# Shaping a nanobody against an NlpE N-terminal domain protein

The target is a protein from *Alistipes putredinis* that contains the N-terminal domain of the copper resistance protein NlpE. The site considered here consists mostly of loops, bordered by strands.

Target sequence, possibly a single domain: MDPEGLGGRQVLVYEGTLPAASGDGITCVKLTIESREHSGDGTFTLERFYSEPDARRREVSVRRGRRYTLRGIPENADATVWQLVTEEGDETINLLKGGGDTLTLLDAKQRILPSVSGFELILKRKND

Starting nanobody: QVQLVESGGGSVQAGGSLRLSCAASGTTGSIIMAGWFRQAPGKEREGVAALDAVSGKTYYADSVKGRFTVSLDNAKNTVYLQMNSLKPEDTALYYCAAIFSPSSGSSLRDFQIYWGQGTQVTVSA

Computed backbone of the complex, before any changes:
Amino acid sequence: MDPEGLGGRQVLVYEGTLPAASGDGITCVKLTIESREHSGDGTFTLERFYSEPDARRREVSVRRGRRYTLRGIPENADATVWQLVTEEGDETINLLKGGGDTLTLLDAKQRILPSVSGFELILKRKND
Amino acid sequence: QVQLVESGGGSVQAGGSLRLSCAASGTTGSIIMAGWFRQAPGKEREGVAALDAVSGKTYYADSVKGRFTVSLDNAKNTVYLQMNSLKPEDTALYYCAAIFSPSSGSSLRDFQIYWGQGTQVTVSA
Repeated sequence: MDPEGLGGRQVLVYEGTLPAASGDGITCVKLTIESREHSGDGTFTLERFYSEPDARRREVSVRRGRRYTLRGIPENADATVWQLVTEEGDETINLLKGGGDTLTLLDAKQRILPSVSGFELILKRKND
Repeated sequence: QVQLVESGGGSVQAGGSLRLSCAASGTTGSIIMAGWFRQAPGKEREGVAALDAVSGKTYYADSVKGRFTVSLDNAKNTVYLQMNSLKPEDTALYYCAAIFSPSSGSSLRDFQIYWGQGTQVTVSA
């Protein structure tokens, strides 16, 4: 029996695009979330890569930290927001959790961004 | 304060053309990314076209590929959408959105996305 009642770890992977951490452009990203069944939060790893037509994916940066769960945005009090806070505490990313296993980037005023096919500030869950 | 103002909307017959403009003012930054979005009555808002100003790469919804062209005039801080071969299905309220470079040395948390108020495009049969 599990003495702490914490259960197994859950690993979720999302891919898509986000602005570069430097603020210089848009990069492809892979976001990995780890949490335990009975924990209200978890950890994240965010990998950013170049987005070039013929180039193999090349890592630009890796950021790690804590994922928290918040409730509510101005447009929807029932919304679920995943807040990523880097270990350094110098970067915070807010992602709106949507249906169909999506995470949508929220701006500084917590407004939703629509997407264009092939170019989204949206992350989608990967099944692997 | 940063403002995005769309213009160029209006009514046109099917097969016609329109050019939308989205002029940015009140910013110290350059456009990093810009896009055009539309919403017709009773339908979900959809992305139409986007431009990555850093790489120059453009993106289009399948429904508009080959007919619409997005472009950027850096000197005027203005994004355009050239719409050719318009169809009644293109009738919608069109919005622009843009992301500006932050101040030098700023992190991702300083990003803001700005939206215009929209311009109506109506295409009659």

Residues are numbered sequentially along each chain, not by an antibody scheme. All structures and binding outcomes here are computed, not measured. Each candidate makes one swap in the reference, the best design so far.

## The CDR3 loop

The first candidate carries S107F. The starting nanobody has no reliable pose, so its Ser107 has no known partners. Computed binding goes down. The variant also lacks a dependable pose, leaving no contacts to explain why.

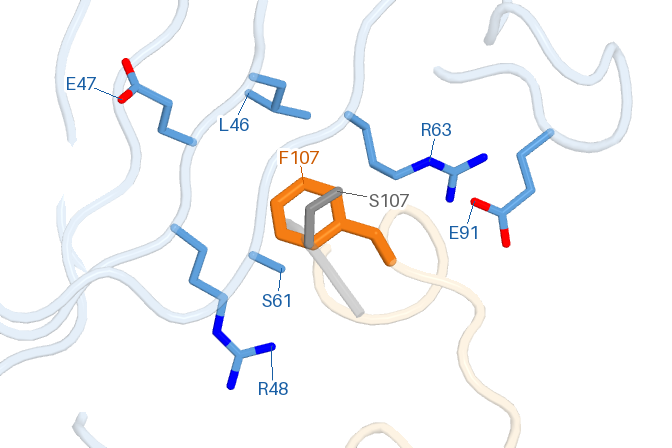
S107F near target Arg48, Arg63 and Glu91, with the old binder overlaid on the new pose; the old side chain is gray, the new one orange and the target blue. The close-ups each come from a single predicted structure, whose polar contacts are dashed; the text goes by what most predictions agree on, which may be fewer bonds.

F111E replaces binder Phe111, whose partners are likewise unknown. The prediction is essentially unchanged and the pose remains uncertain, so the starting design stays as the reference.

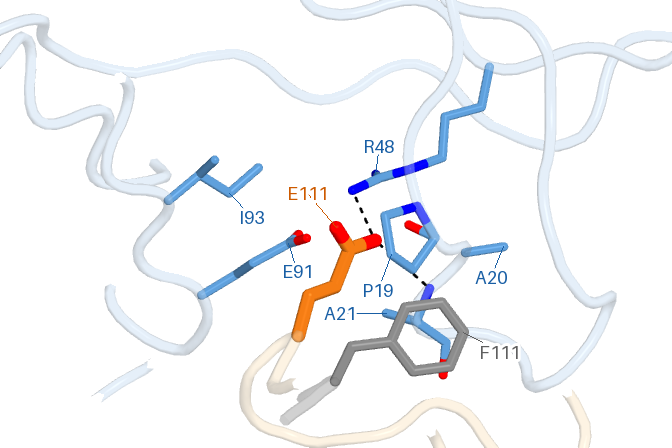
F111E near target Pro19, Arg48 and Glu91, with the old binder overlaid on the new pose.

D110Q exchanges binder Asp110, also without assignable contacts, for a neutral amide. The predicted gain is large, and this candidate becomes the reference. A credible pose emerges, with Gln110 against target Thr92 and Ala108. Removing a negative charge may help at a site that includes the target's Asp90, Glu91 and Asp107.

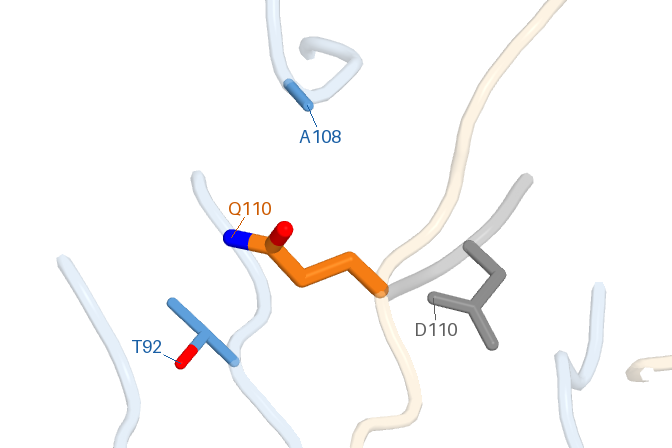
D110Q with target Thr92 and Ala108.

F111Y adds a hydroxyl to binder Phe111, which in this pose touches target Pro19, Leu105 and Asp107 and shares a backbone hydrogen bond with Ala108. The candidate ranks worse. Tyrosine hydrogen-bonds to target Arg48 and the Pro19 backbone, but the Ala108 bond disappears, as does binder Pro102's contact with target Ser22. Accommodating the hydroxyl probably displaces the loop.

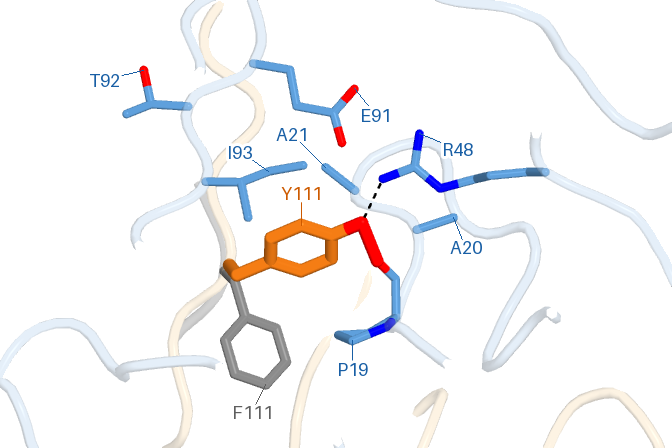
F111Y with target Pro19, Ala20, Arg48 and Ile93.

I113R alters binder Ile113, which rests on target Asp107 and Leu113 and hydrogen-bonds to Asp107 through its backbone. Computed binding falls sharply, and the pose becomes unreliable. A long, charged chain probably fits poorly against the leucine, even with an aspartate nearby.

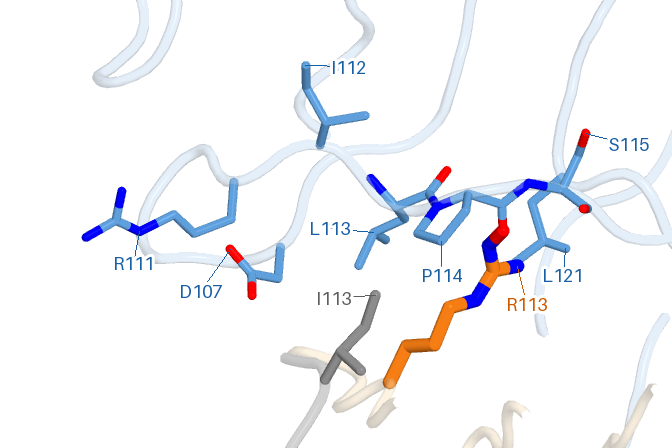
I113R with target Asp107, Arg111 and Leu113.

## The CDR2 face

D52Y enlarges binder Asp52, which lies against target Ile26. The candidate comes out far behind in the prediction, with no trustworthy pose. There may be too little room for a ring.

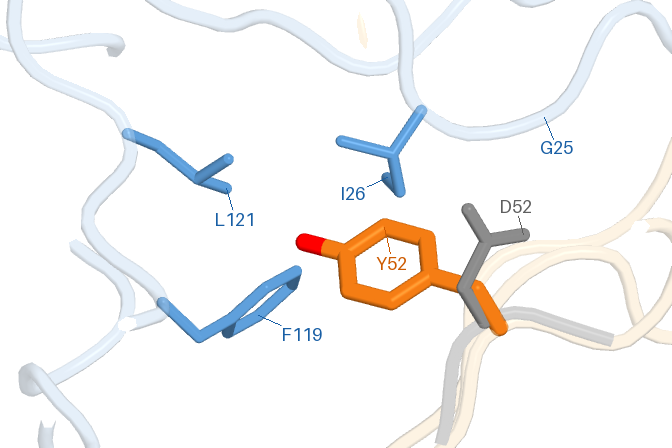
D52Y overlaid on the earlier pose, near target Gly25, Ile26 and Phe119.

A50K replaces binder Ala50, whose methyl group meets target Val116 and Phe119. The predicted loss is large, and the pose is again uncertain. Lysine would likely crowd this hydrophobic patch and bury a charge in it.

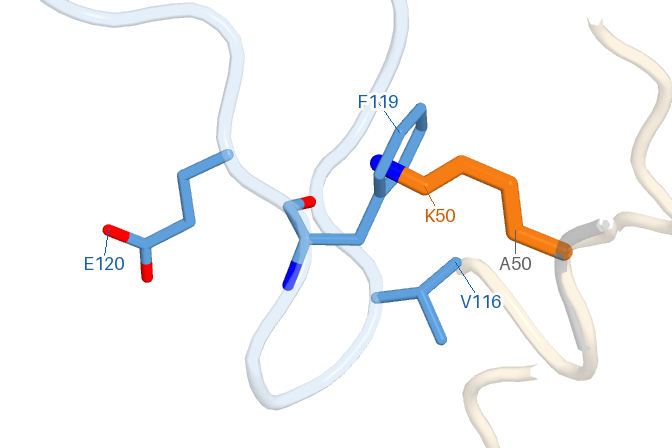
A50K overlaid on the earlier pose, near target Val116 and Phe119.

Y59L removes the ring of binder Tyr59, which lies on target Gly118 and Phe119. The candidate ranks far worse and has no reliable pose. Hydrophobicity alone seems insufficient: a flat ring can cover the exposed backbone of a glycine as branched leucine cannot.

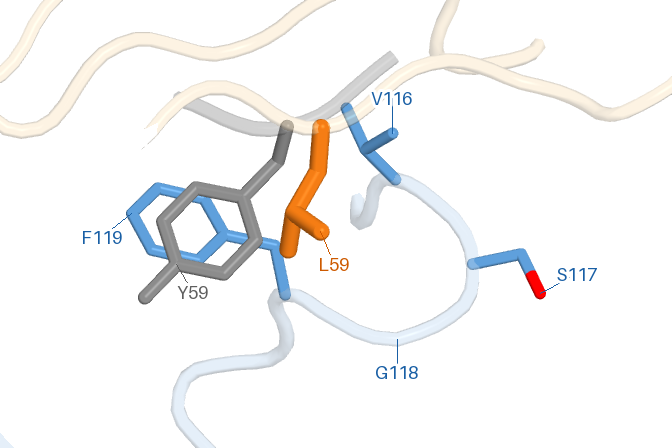
Y59L with target Val116 through Phe119.

## Around the target's Asp90 and Phe119

L108N makes a polar residue of CDR3 Leu108, which only grazes target Gly89 and Asp90. Computed binding holds level, and the swap is not kept. Asparagine hydrogen-bonds to target Thr92 and the Gly89 backbone, while small packing contacts shift elsewhere. The new bonds may merely replace those the groups would make with water.

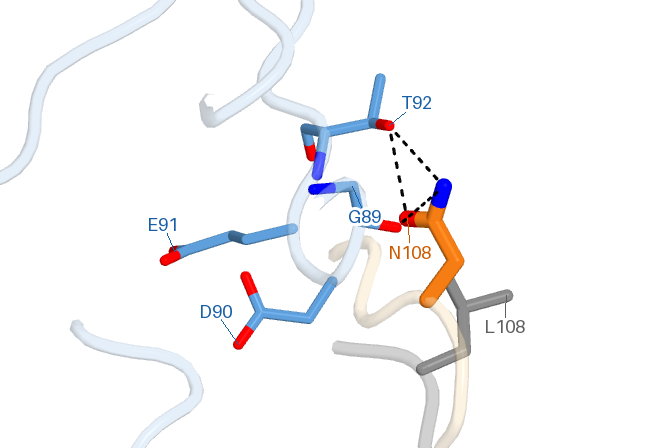
L108N with target Gly89 through Thr92.

M33F changes CDR1 Met33, which touches target Ile26 and Phe119. The swap is predicted to strengthen binding and joins D110Q in the reference. Phenylalanine keeps both partners and reaches target Leu113, although binder Ala50 loses touch with Phe119. The broad, rigid ring probably fills this hydrophobic space more fully.

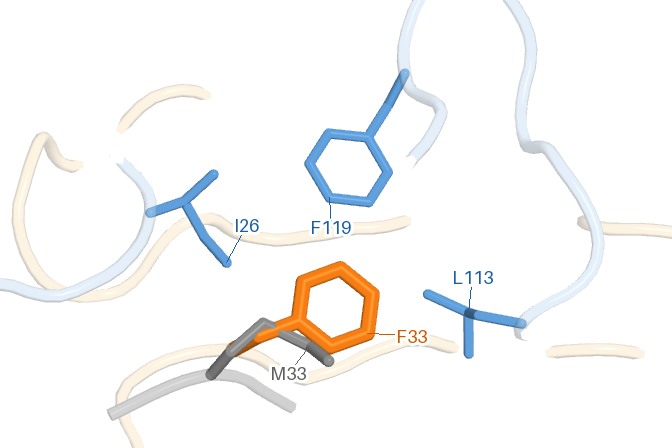
M33F with target Ile26, Leu113 and Phe119.

Y59R returns to the CDR2 tyrosine on target Gly118 and Phe119. Computed binding drops steeply. Arginine retains both contacts and even hydrogen-bonds to the Gly118 backbone, but binder Ile32 leaves target Gly25. As with leucine, the missing aromatic ring is a plausible cause.

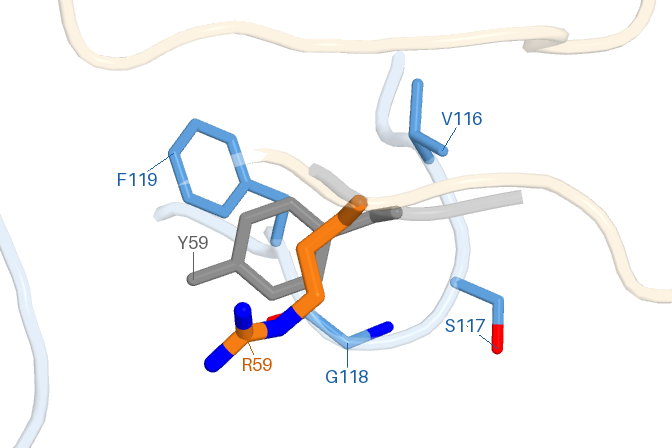
Y59R with target Val116 through Phe119.

## The target's Ala21–Gly23 and Gly118–Phe119 loops

S101D places a carboxylate at CDR3 Ser101, which makes only faint contact with target Gly23. The candidate comes out ahead in the prediction and becomes the reference. Asp101 touches target Ala21 and hydrogen-bonds to the backbone of Ser22 and Gly23, while binder Ser103 gains bonds to Ser22. Carboxylates readily accept hydrogen bonds from backbone NH groups, so this one probably secures the two loops together.

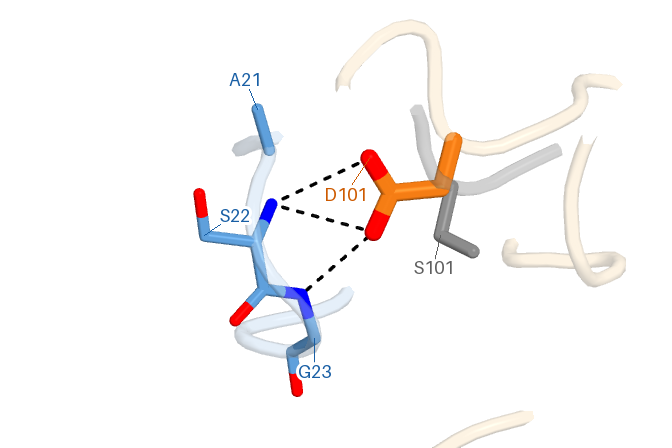
S101D with target Ala21, Ser22 and Gly23.

Y59K puts lysine in place of binder Tyr59, still seated on target Gly118 and Phe119. The result is a large predicted loss. Lysine reaches the same partners, but binder Asp101 loses its hold on target Ala21 and Ser22. Leucine, arginine and lysine together suggest that the flat aromatic shape matters here, though a role for the hydroxyl is untested.

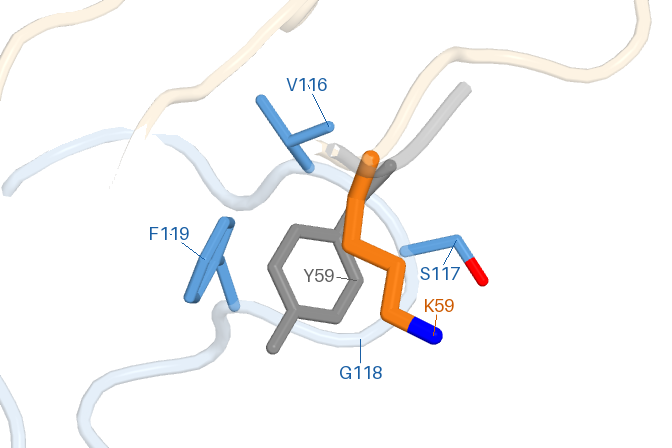
Y59K with target Val116 through Phe119.

D101H replaces binder Asp101, which engages target Ala21, Ser22 and Gly23. The swap is predicted to weaken binding. Histidine keeps a bond to the Gly23 backbone, but neither it nor binder Ser103 bonds to Ser22. Serine seems too short, and histidine too bulky, to reproduce aspartate's network.

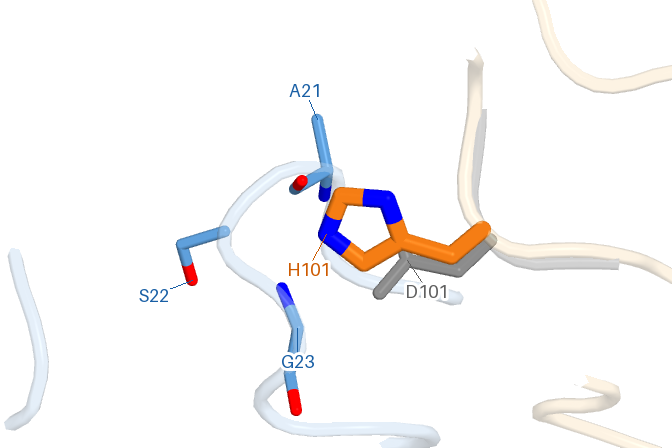
D101H with target Ala21, Ser22 and Gly23.

## The target's Asp90–Thr92 edge

R109S shortens CDR3 Arg109, which forms a salt bridge with target Asp90 and backbone hydrogen bonds with Asp90 and Thr92, despite the like charge of target Arg63 nearby. The candidate ranks far worse. Serine hydrogen-bonds to target Glu91 instead, the pose shifts, and binder Ile32, Val54 and Tyr59 lose contacts. The salt bridge probably helps hold the backbone pairing in register.

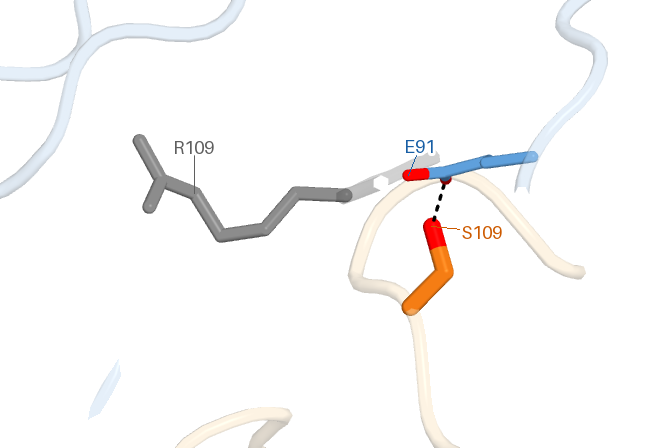
R109S with target Glu91, with the old binder overlaid on the new pose.

## What the target wants from a binder

The best design combines D110Q, M33F and S101D. It ranks far better than the start and has a confidently predicted interface.

Final nanobody: QVQLVESGGGSVQAGGSLRLSCAASGTTGSIIFAGWFRQAPGKEREGVAALDAVSGKTYYADSVKGRFTVSLDNAKNTVYLQMNSLKPEDTALYYCAAIFDPSSGSSLRQFQIYWGQGTQVTVSA

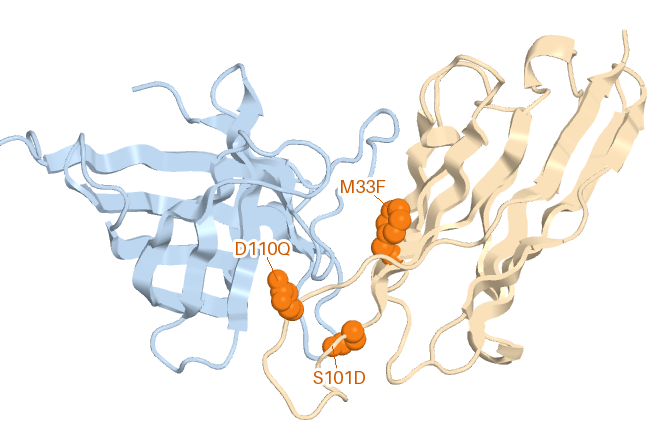
The whole final complex, with the target pale blue, the binder pale orange and the side chains that differ from the start as orange spheres.

The predictions favor a closely fitted hydrophobic surface over the target's Leu113, Val116, Gly118 and Phe119. The binder supplies aromatic rings at 33 and 59, a small alanine at 50 and isoleucine at 113, supported by the untested framework residues Phe37 and Trp115. Binder position 52, beside target Ile26, appears to need a compact side chain.

In CDR3, the predictions favor aspartate at 101 for the target's Ser22–Gly23 backbone, arginine at 109 for target Asp90, neutral glutamine at 110, and phenylalanine at 111 against target Pro19. Position 108 accepts either leucine or asparagine.

They disfavor long, positively charged side chains at binder positions 50, 59 and 113, extra bulk at 52, and aspartate at 110. New hydrogen bonds alone are a poor guide: those introduced at 59, 108 and 111 bring no predicted gain.